Substitutions in a nanobody modelled against a Bacillota pyridoxamine 5'-phosphate oxidase family protein

Target sequence: MNAEKCLQILREIKDVAFATVDESGKPQIRIIDIMLVDSEKLYFCTARGKSFYHQLMKGSNVAITGMNKDYQMIRLNGKAHKLDEQKVWIDRIFKENPSMNNVYPNDSRYVLEAFCIDNGEVEFF

Starting nanobody: EVQLVESGGGLVQAGESLRLSCAASGSLSSDAIVGWYRQPPGKQREGVAAIFFAGNIWYAESVKGRFAISKANAKNTVYLQMNSLRPEDTAVYYCKVYQGRRLYWGQGTQVTVSS

Structure prediction before any mutation:
Amino acid sequence: MNAEKCLQILREIKDVAFATVDESGKPQIRIIDIMLVDSEKLYFCTARGKSFYHQLMKGSNVAITGMNKDYQMIRLNGKAHKLDEQKVWIDRIFKENPSMNNVYPNDSRYVLEAFCIDNGEVEFF
Amino acid sequence: EVQLVESGGGLVQAGESLRLSCAASGSLSSDAIVGWYRQPPGKQREGVAAIFFAGNIWYAESVKGRFAISKANAKNTVYLQMNSLRPEDTAVYYCKVYQGRRLYWGQGTQVTVSS
Repeated sequence: MNAEKCLQILREIKDVAFATVDESGKPQIRIIDIMLVDSEKLYFCTARGKSFYHQLMKGSNVAITGMNKDYQMIRLNGKAHKLDEQKVWIDRIFKENPSMNNVYPNDSRYVLEAFCIDNGEVEFF
Repeated sequence: EVQLVESGGGLVQAGESLRLSCAASGSLSSDAIVGWYRQPPGKQREGVAAIFFAGNIWYAESVKGRFAISKANAKNTVYLQMNSLRPEDTAVYYCKVYQGRRLYWGQGTQVTVSS
């Protein structure tokens, strides 16, 4: 199983458990949508006011897991970084995920910032 | 699980004010996205105002400076203060909440602004 295929499975699952570590070293976890997978990179977004955002900006190690309806499971460990050219990436994410317009109308989408994981370790089960 | 009930709509003259309320039946999370949409006669539903994470507020260009969104967490209520109303503000106004990865909509309240 190559990395691209594993990431595509996470994209198909979409809503994954996404763990971070806070400043005191404690694990934190929430459900995050995988927005796009391209060229062995996994893309997602979050808003500037969330603790998740803060933990990512501090360089937290991250872990992701998801399971599909066929009980195939993926685990990913790595670090995320904020992308340059935020308007371009947020617009692409909304093009690939048009249901987000029901939550973020018009230019309100830019309360979100886009992040990428491009060198994580992945396991398939 | 959230149910939303809007109130405060009605018929007013241009230049007057209305305050819409949206009562939520369940607890609103501090991370909930709350907002107001409207559907003018014969047109698609459009966003009006929203409160996002950490108190970030968004307004549609057509209502900036005239409308104000707020929420009272202790009352599980979202408000839309509409000032300097115009005939083009005539629409059904809908409350929206996004929390727990689910969207919730109210049934809508009619606002009619006569010239």

The site on the target comprised a loop from R48 to K50, the strand residues D15, I31, D33 and A47, and a stretch of helix and loop from N102 to V111. Both chains are numbered sequentially, so nanobody positions follow no antibody numbering scheme. All structures and all changes in binding came from computation, not from measurement.

At the start, the nanobody's CDR2 set F52 against target Y104, S108 and V111, F53 against target A47 and K50, and W58 along target P105 to S108. In CDR3, K96, Y98 and L103 gathered around target V103, while R101 formed a salt bridge with target D33. I33 in CDR1 met target Y104, and framework Y37 reached target N102 and P105. Each candidate was compared with its parent, the best design up to that point. Substitutions always refer to the nanobody.

The first candidate combined F53->Y and A54->Y in CDR2 with R101->F in CDR3, and it underperformed in silico. Y53 added a hydrogen bond to target Y104, and Y54 added one to the backbone of target G49. F101 still lay against target I31 but could not form the salt bridge with D33, and nanobody W58 lost its packing against target D107. The lost charge pair may have outweighed the new hydrogen bonds.

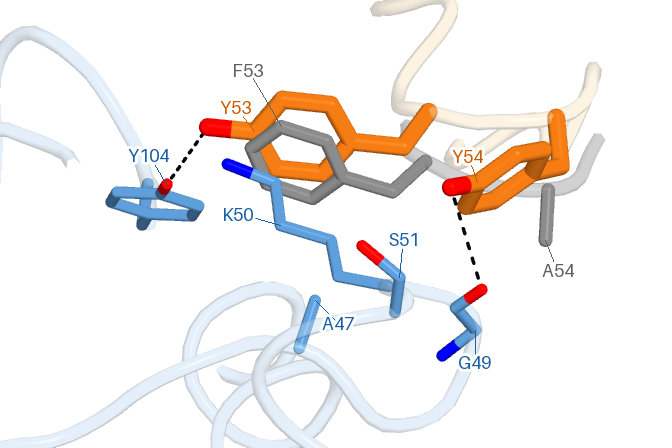
F53->Y and A54->Y near target A47, G49, K50 and Y104, with old side chains in gray, new ones in orange and target residues in blue. Dashes in these pictures mark polar contacts in a single prediction; the description keeps to bonds found in a majority of the models.

With R101->W alone, the modelled interface deteriorated sharply, and the nanobody could not be placed reliably on the target. Arginine had offered a flexible chain to target I31 and a positive tip to D33. A rigid, neutral indole was probably a poor match for that acidic spot.

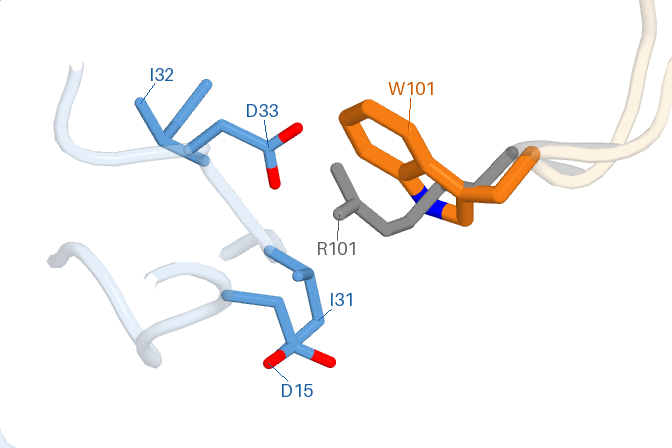
R101->W beside target D15, I31 and D33.

A candidate carrying A54->L, K96->G and L103->F underperformed its parent in silico. L54 made fuller contact with target G49, F103 kept the leucine's contacts with target N102 and V103, and nanobody W105 came to rest against N102. Glycine at 96, however, had no side chain to donate a hydrogen bond to the backbone of target V103, and nanobody W58 again lost packing against target D107. Either loss could have contributed.

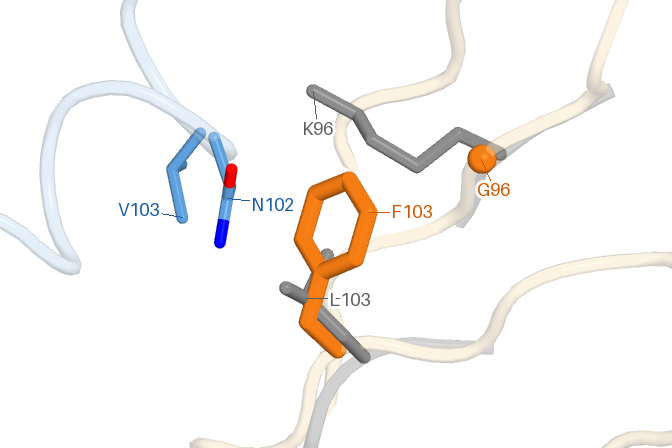
L103->F and K96->G beside target N102 and V103.

Making F52->G, F53->W and L103->Y together caused a large deterioration in the modelled interface. No dependable binding arrangement emerged. Glycine removed the ring that had covered target Y104, S108 and V111, while the other substitutions added bulk near target K50 and V103, and their effects could not be separated.

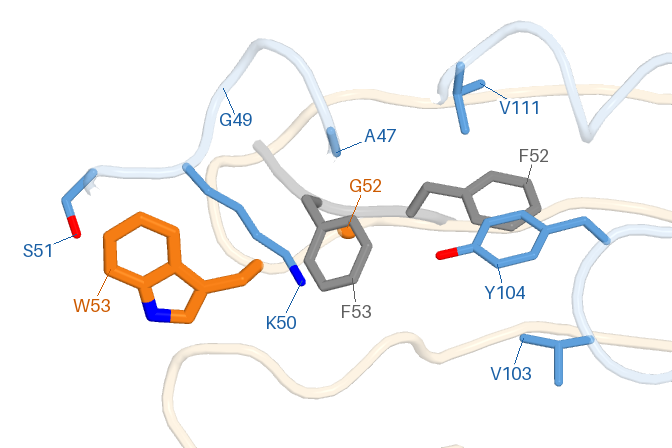
F53->W and F52->G among target A47, K50, Y104 and V111.

The single CDR2 substitution W58->L underperformed badly in silico, leaving the position of the nanobody uncertain. Tryptophan had spread across target P105, N106, D107 and S108 and formed a hydrogen bond to D107. Leucine is also hydrophobic, but it lacks both the broad flat face and the hydrogen bond donor, which likely accounted for the result.

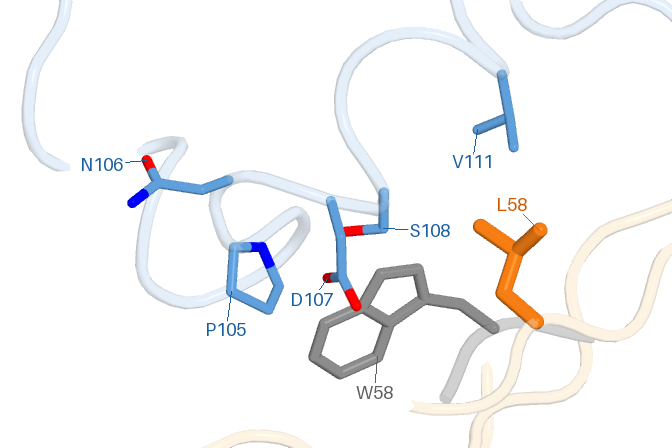
W58->L against target P105, N106, D107 and S108.

When I33->W in CDR1 was joined by F52->V and F53->I, the modelled interface deteriorated. W33 traded contact with target Y104 for V103 and P105, with a hydrogen bond to the V103 backbone. V52 no longer reached target S108, whereas I53 extended to target Y104 and L112. The hydrogen bond to the backbone of target N102 passed from nanobody Y37 to K96. This mixture of gains and losses pointed to no single cause.

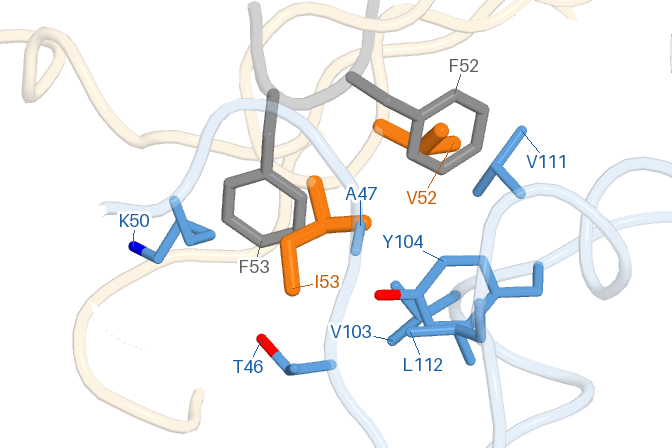
F53->I and F52->V near target A47, K50, Y104, V111 and L112.

F53->P, made on its own, outperformed the parent in silico. Proline kept the contact with target K50 but gave up A47, and nanobody Y37 lost its hydrogen bond to the backbone of target N102, so the contacts did not explain the gain. Proline may have restrained CDR2 in a useful shape, or a large ring may have been unwelcome beside this loop. The P53 design became the parent.

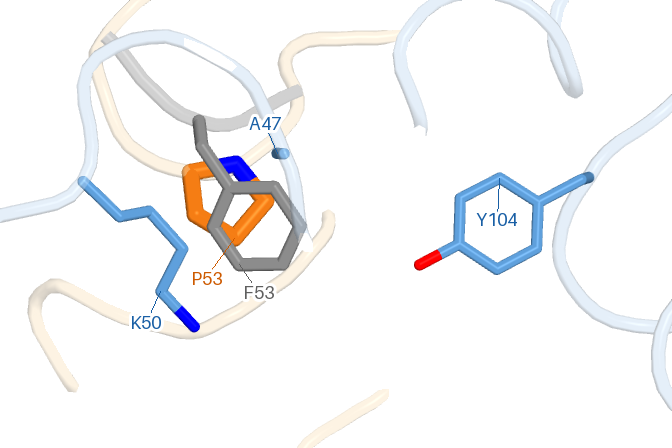
F53->P near target A47, K50 and Y104.

The next candidate, with F52->A, N56->M and Y98->Q, underperformed by a wide margin in silico and yielded no trustworthy model of the complex. In the parent, N56 in CDR2 had formed a hydrogen bond to the backbone of target R48 and rested against V111. Methionine could not supply that bond, and the aromatic rings facing target Y104 and V103 were removed at the same time.

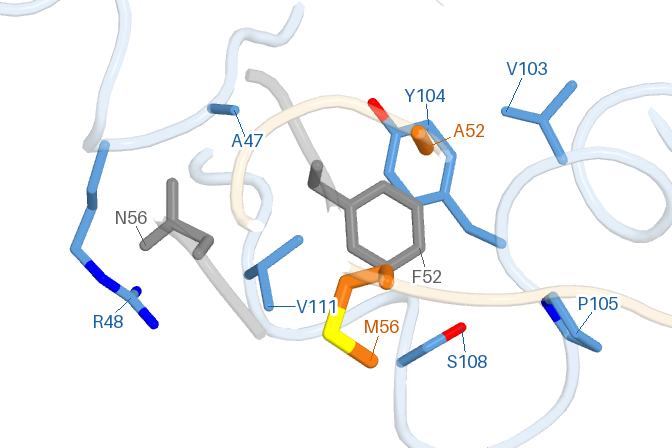
F52->A and N56->M near target R48, Y104, S108 and V111.

After W58->F, the modelled interface deteriorated severely. Phenylalanine still covered target P105, N106 and S108, but both the packing and the hydrogen bond with D107 disappeared, and nanobody P53 lost touch with target K50. Taken with the leucine result, this suggested that the position needed the indole's reach or its NH group, beyond mere aromatic or hydrophobic character.

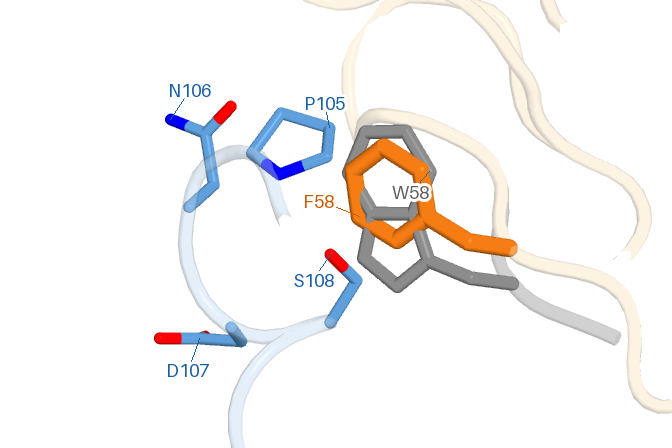
W58->F beside target P105 to S108.

N56->E left the modelled interface about level with the parent's. Glutamate replaced the hydrogen bond to the backbone of target R48 with a salt bridge to its side chain and kept the contact with V111. Nanobody Y37 also regained its bond to the backbone of target N102. One polar interaction had apparently been exchanged for another of similar worth, and the parent was kept.

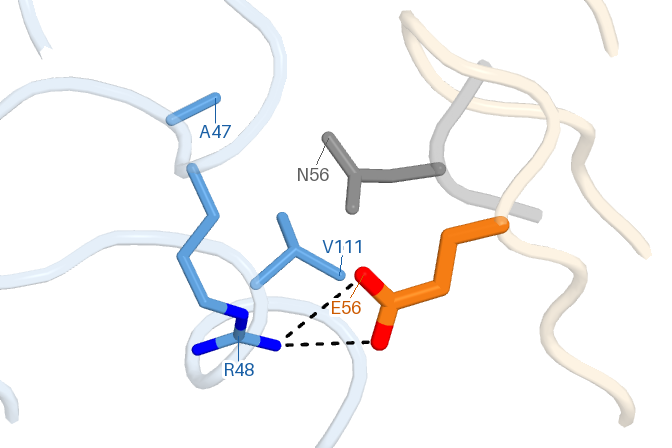
N56->E near target A47, R48 and V111.

Combining F52->Y, P53->A and N56->D gave a candidate that strongly underperformed in silico. Y52 retained the phenylalanine's contacts and added hydrogen bonds to target S108 and the backbone of target V103. But A53 only grazed target K50, D56 only grazed target R48 and V111, and nanobody W58 lost contact with target N106. Aspartate, being shorter than glutamate, may have fallen short of a salt bridge with R48. New hydrogen bonds had not made up for the other changes.

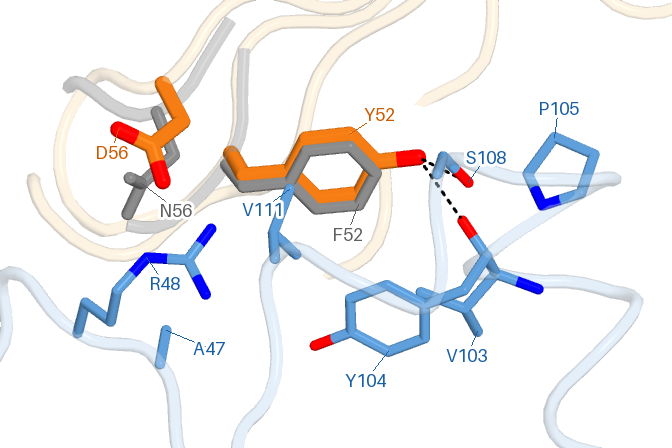
F52->Y and N56->D near target R48, V103, Y104, S108 and V111.

With A54->G, N56->I and, in CDR3, G100->N, the modelled interface improved. G54 had less contact with target G49 than alanine had. I56 gave up the backbone hydrogen bond and only brushed target R48, G49 and V111, while position 100 made no lasting contact before or after. The one gain was nanobody D31 settling against target K50. These contacts offered little explanation, although glycine may have let CDR2 adjust its shape. All three substitutions were carried forward.

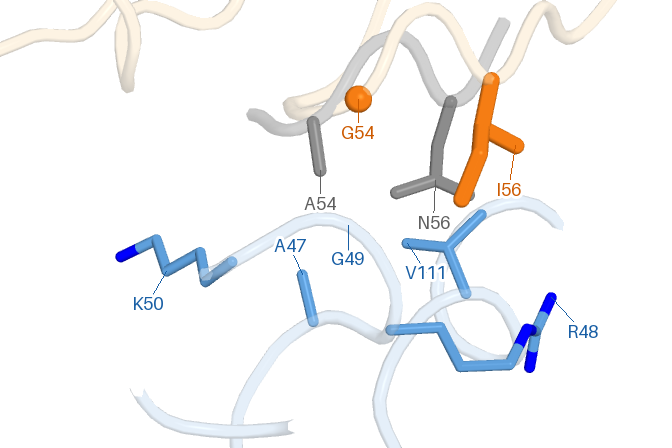
N56->I and A54->G near target R48, G49, K50 and V111.

The set W58->R, Y98->F and R101->K underperformed heavily in silico. R58 abandoned target P105 to S108, lay against V111 and brought its positive charge close to that of target R48. F98 preserved the contact with target V103, K101 formed salt bridges with target D15 and D33, and nanobody P53 reached target A47. Position 58 was the likeliest source of the damage, given the earlier single substitutions there.

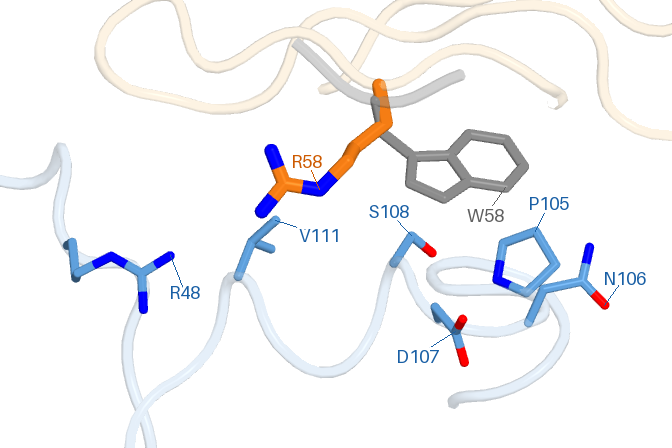
W58->R near target R48, P105 to S108 and V111.

A candidate with F52->L, P53->D and I56->E outperformed its parent in silico. L52 let go of target Y104 but held S108 and V111. D53 gave up proline's contact with target G49, formed a salt bridge with K50, and both touched and hydrogen-bonded to Y104. E56 paired with target R48 and lay against V111. Two acids now faced the basic loop, a plausible source of the gain, though glutamate at 56 had made little difference alone in an earlier parent. This candidate became the parent.

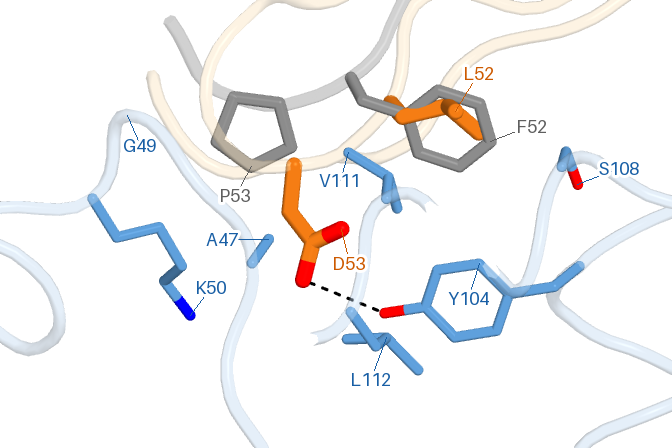
P53->D and F52->L near target K50, Y104, S108 and V111.

Introducing L52->P, D53->Y and R101->Y made the modelled interface deteriorate drastically, with no credible placement of the nanobody. The tyrosines removed the charges that had paired with target K50 and D33. Proline may also have distorted the start of CDR2, where leucine had met target S108 and V111.

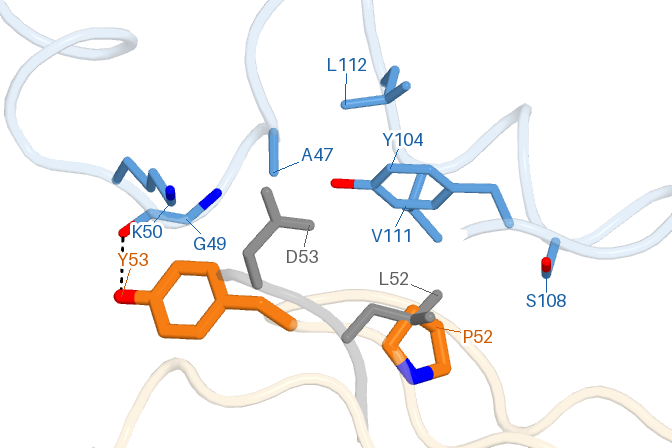
D53->Y and L52->P near target K50, Y104, S108 and V111.

L52->H, G54->S and Y98->D together also underperformed greatly in silico, and the binding geometry was left unresolved. Polar groups had replaced the side chains that covered target V111 and V103, which may have been costly against such nonpolar partners. Serine also added a side chain where glycine had skimmed target R48 to K50.

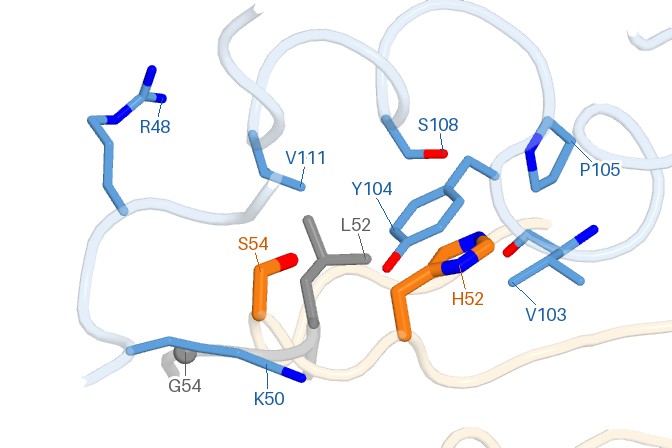
L52->H and G54->S near target R48, K50, S108 and V111.

Under Y98->E alone, the modelled interface deteriorated. Glutamate still touched target V103, so the contact survived while its chemistry changed. A carboxylate with no charged partner probably suited the valine less well than the face of an aromatic ring had.

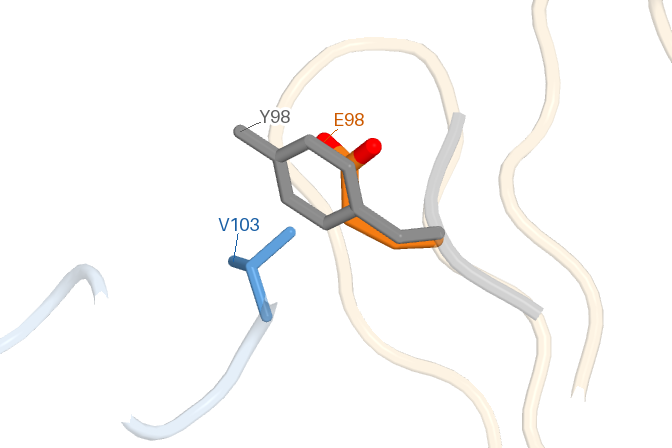
Y98->E beside target V103.

The candidate bearing D53->E, Y98->A and L103->M underperformed in silico. E53 kept the hydrogen bond to target Y104 and added contact with A47, but lost the salt bridge with K50 despite having the same charge as aspartate. A98 scarcely reached target V103, and M103 met target N102 as leucine had. The lost charge pair and the thinner cover over V103 were both plausible causes.

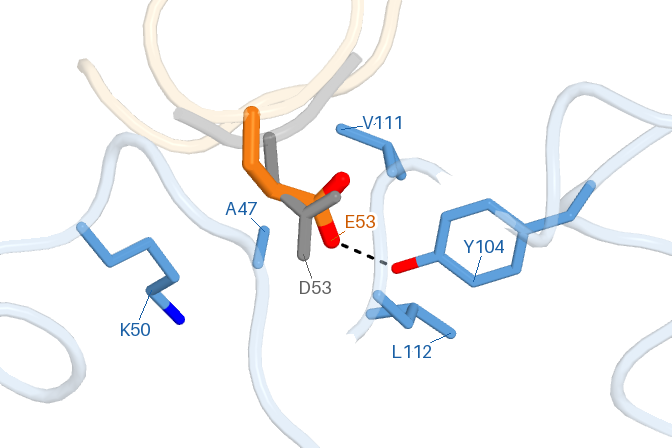
D53->E near target A47, K50 and Y104.

The best design overall was the one produced by F52->L, P53->D and I56->E. It far outperformed the starting nanobody in silico, and its interface was predicted with confidence. Relative to the start it carried F52->L, F53->D, A54->G, N56->E and G100->N.

Final nanobody: EVQLVESGGGLVQAGESLRLSCAASGSLSSDAIVGWYRQPPGKQREGVAAILDGGEIWYAESVKGRFAISKANAKNTVYLQMNSLRPEDTAVYYCKVYQNRRLYWGQGTQVTVSS

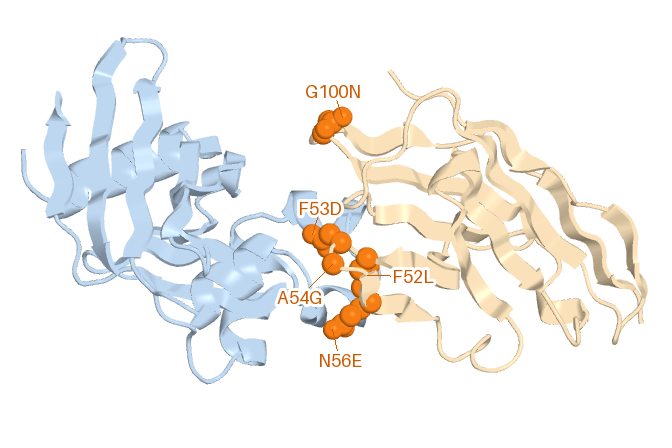
The whole final complex, with the target in pale blue, the nanobody in pale orange and side chains that differ from the start as orange spheres.

For this target, the predictions favored a tryptophan at nanobody position 58, lying along target P105 to S108 and hydrogen-bonded to D107, and an arginine at 101 paired with target D33. They favored acids of suitable length facing the basic loop, with aspartate at 53 for target K50 and glutamate at 56 for target R48, although that evidence came from a combined change. Nonpolar surface was preferred near the target's valines, with leucine or phenylalanine at 52 against V111 and tyrosine at 98 against V103. The best design also retained nanobody K96 bonded to the backbone of target N102 and V103, with I33, Y37 and L103 resting against target Y104, P105 and N102, respectively.

The predictions argued against replacing W58, putting an aromatic ring at 101 or placing an acid at 98. Less directly, they discouraged very small or polar residues at 52, bulky ones at 54 and the loss of K96. Extra contacts alone were a poor guide, and the favored design was one that matched charge and side chain length to the target while keeping W58 and R101 in place.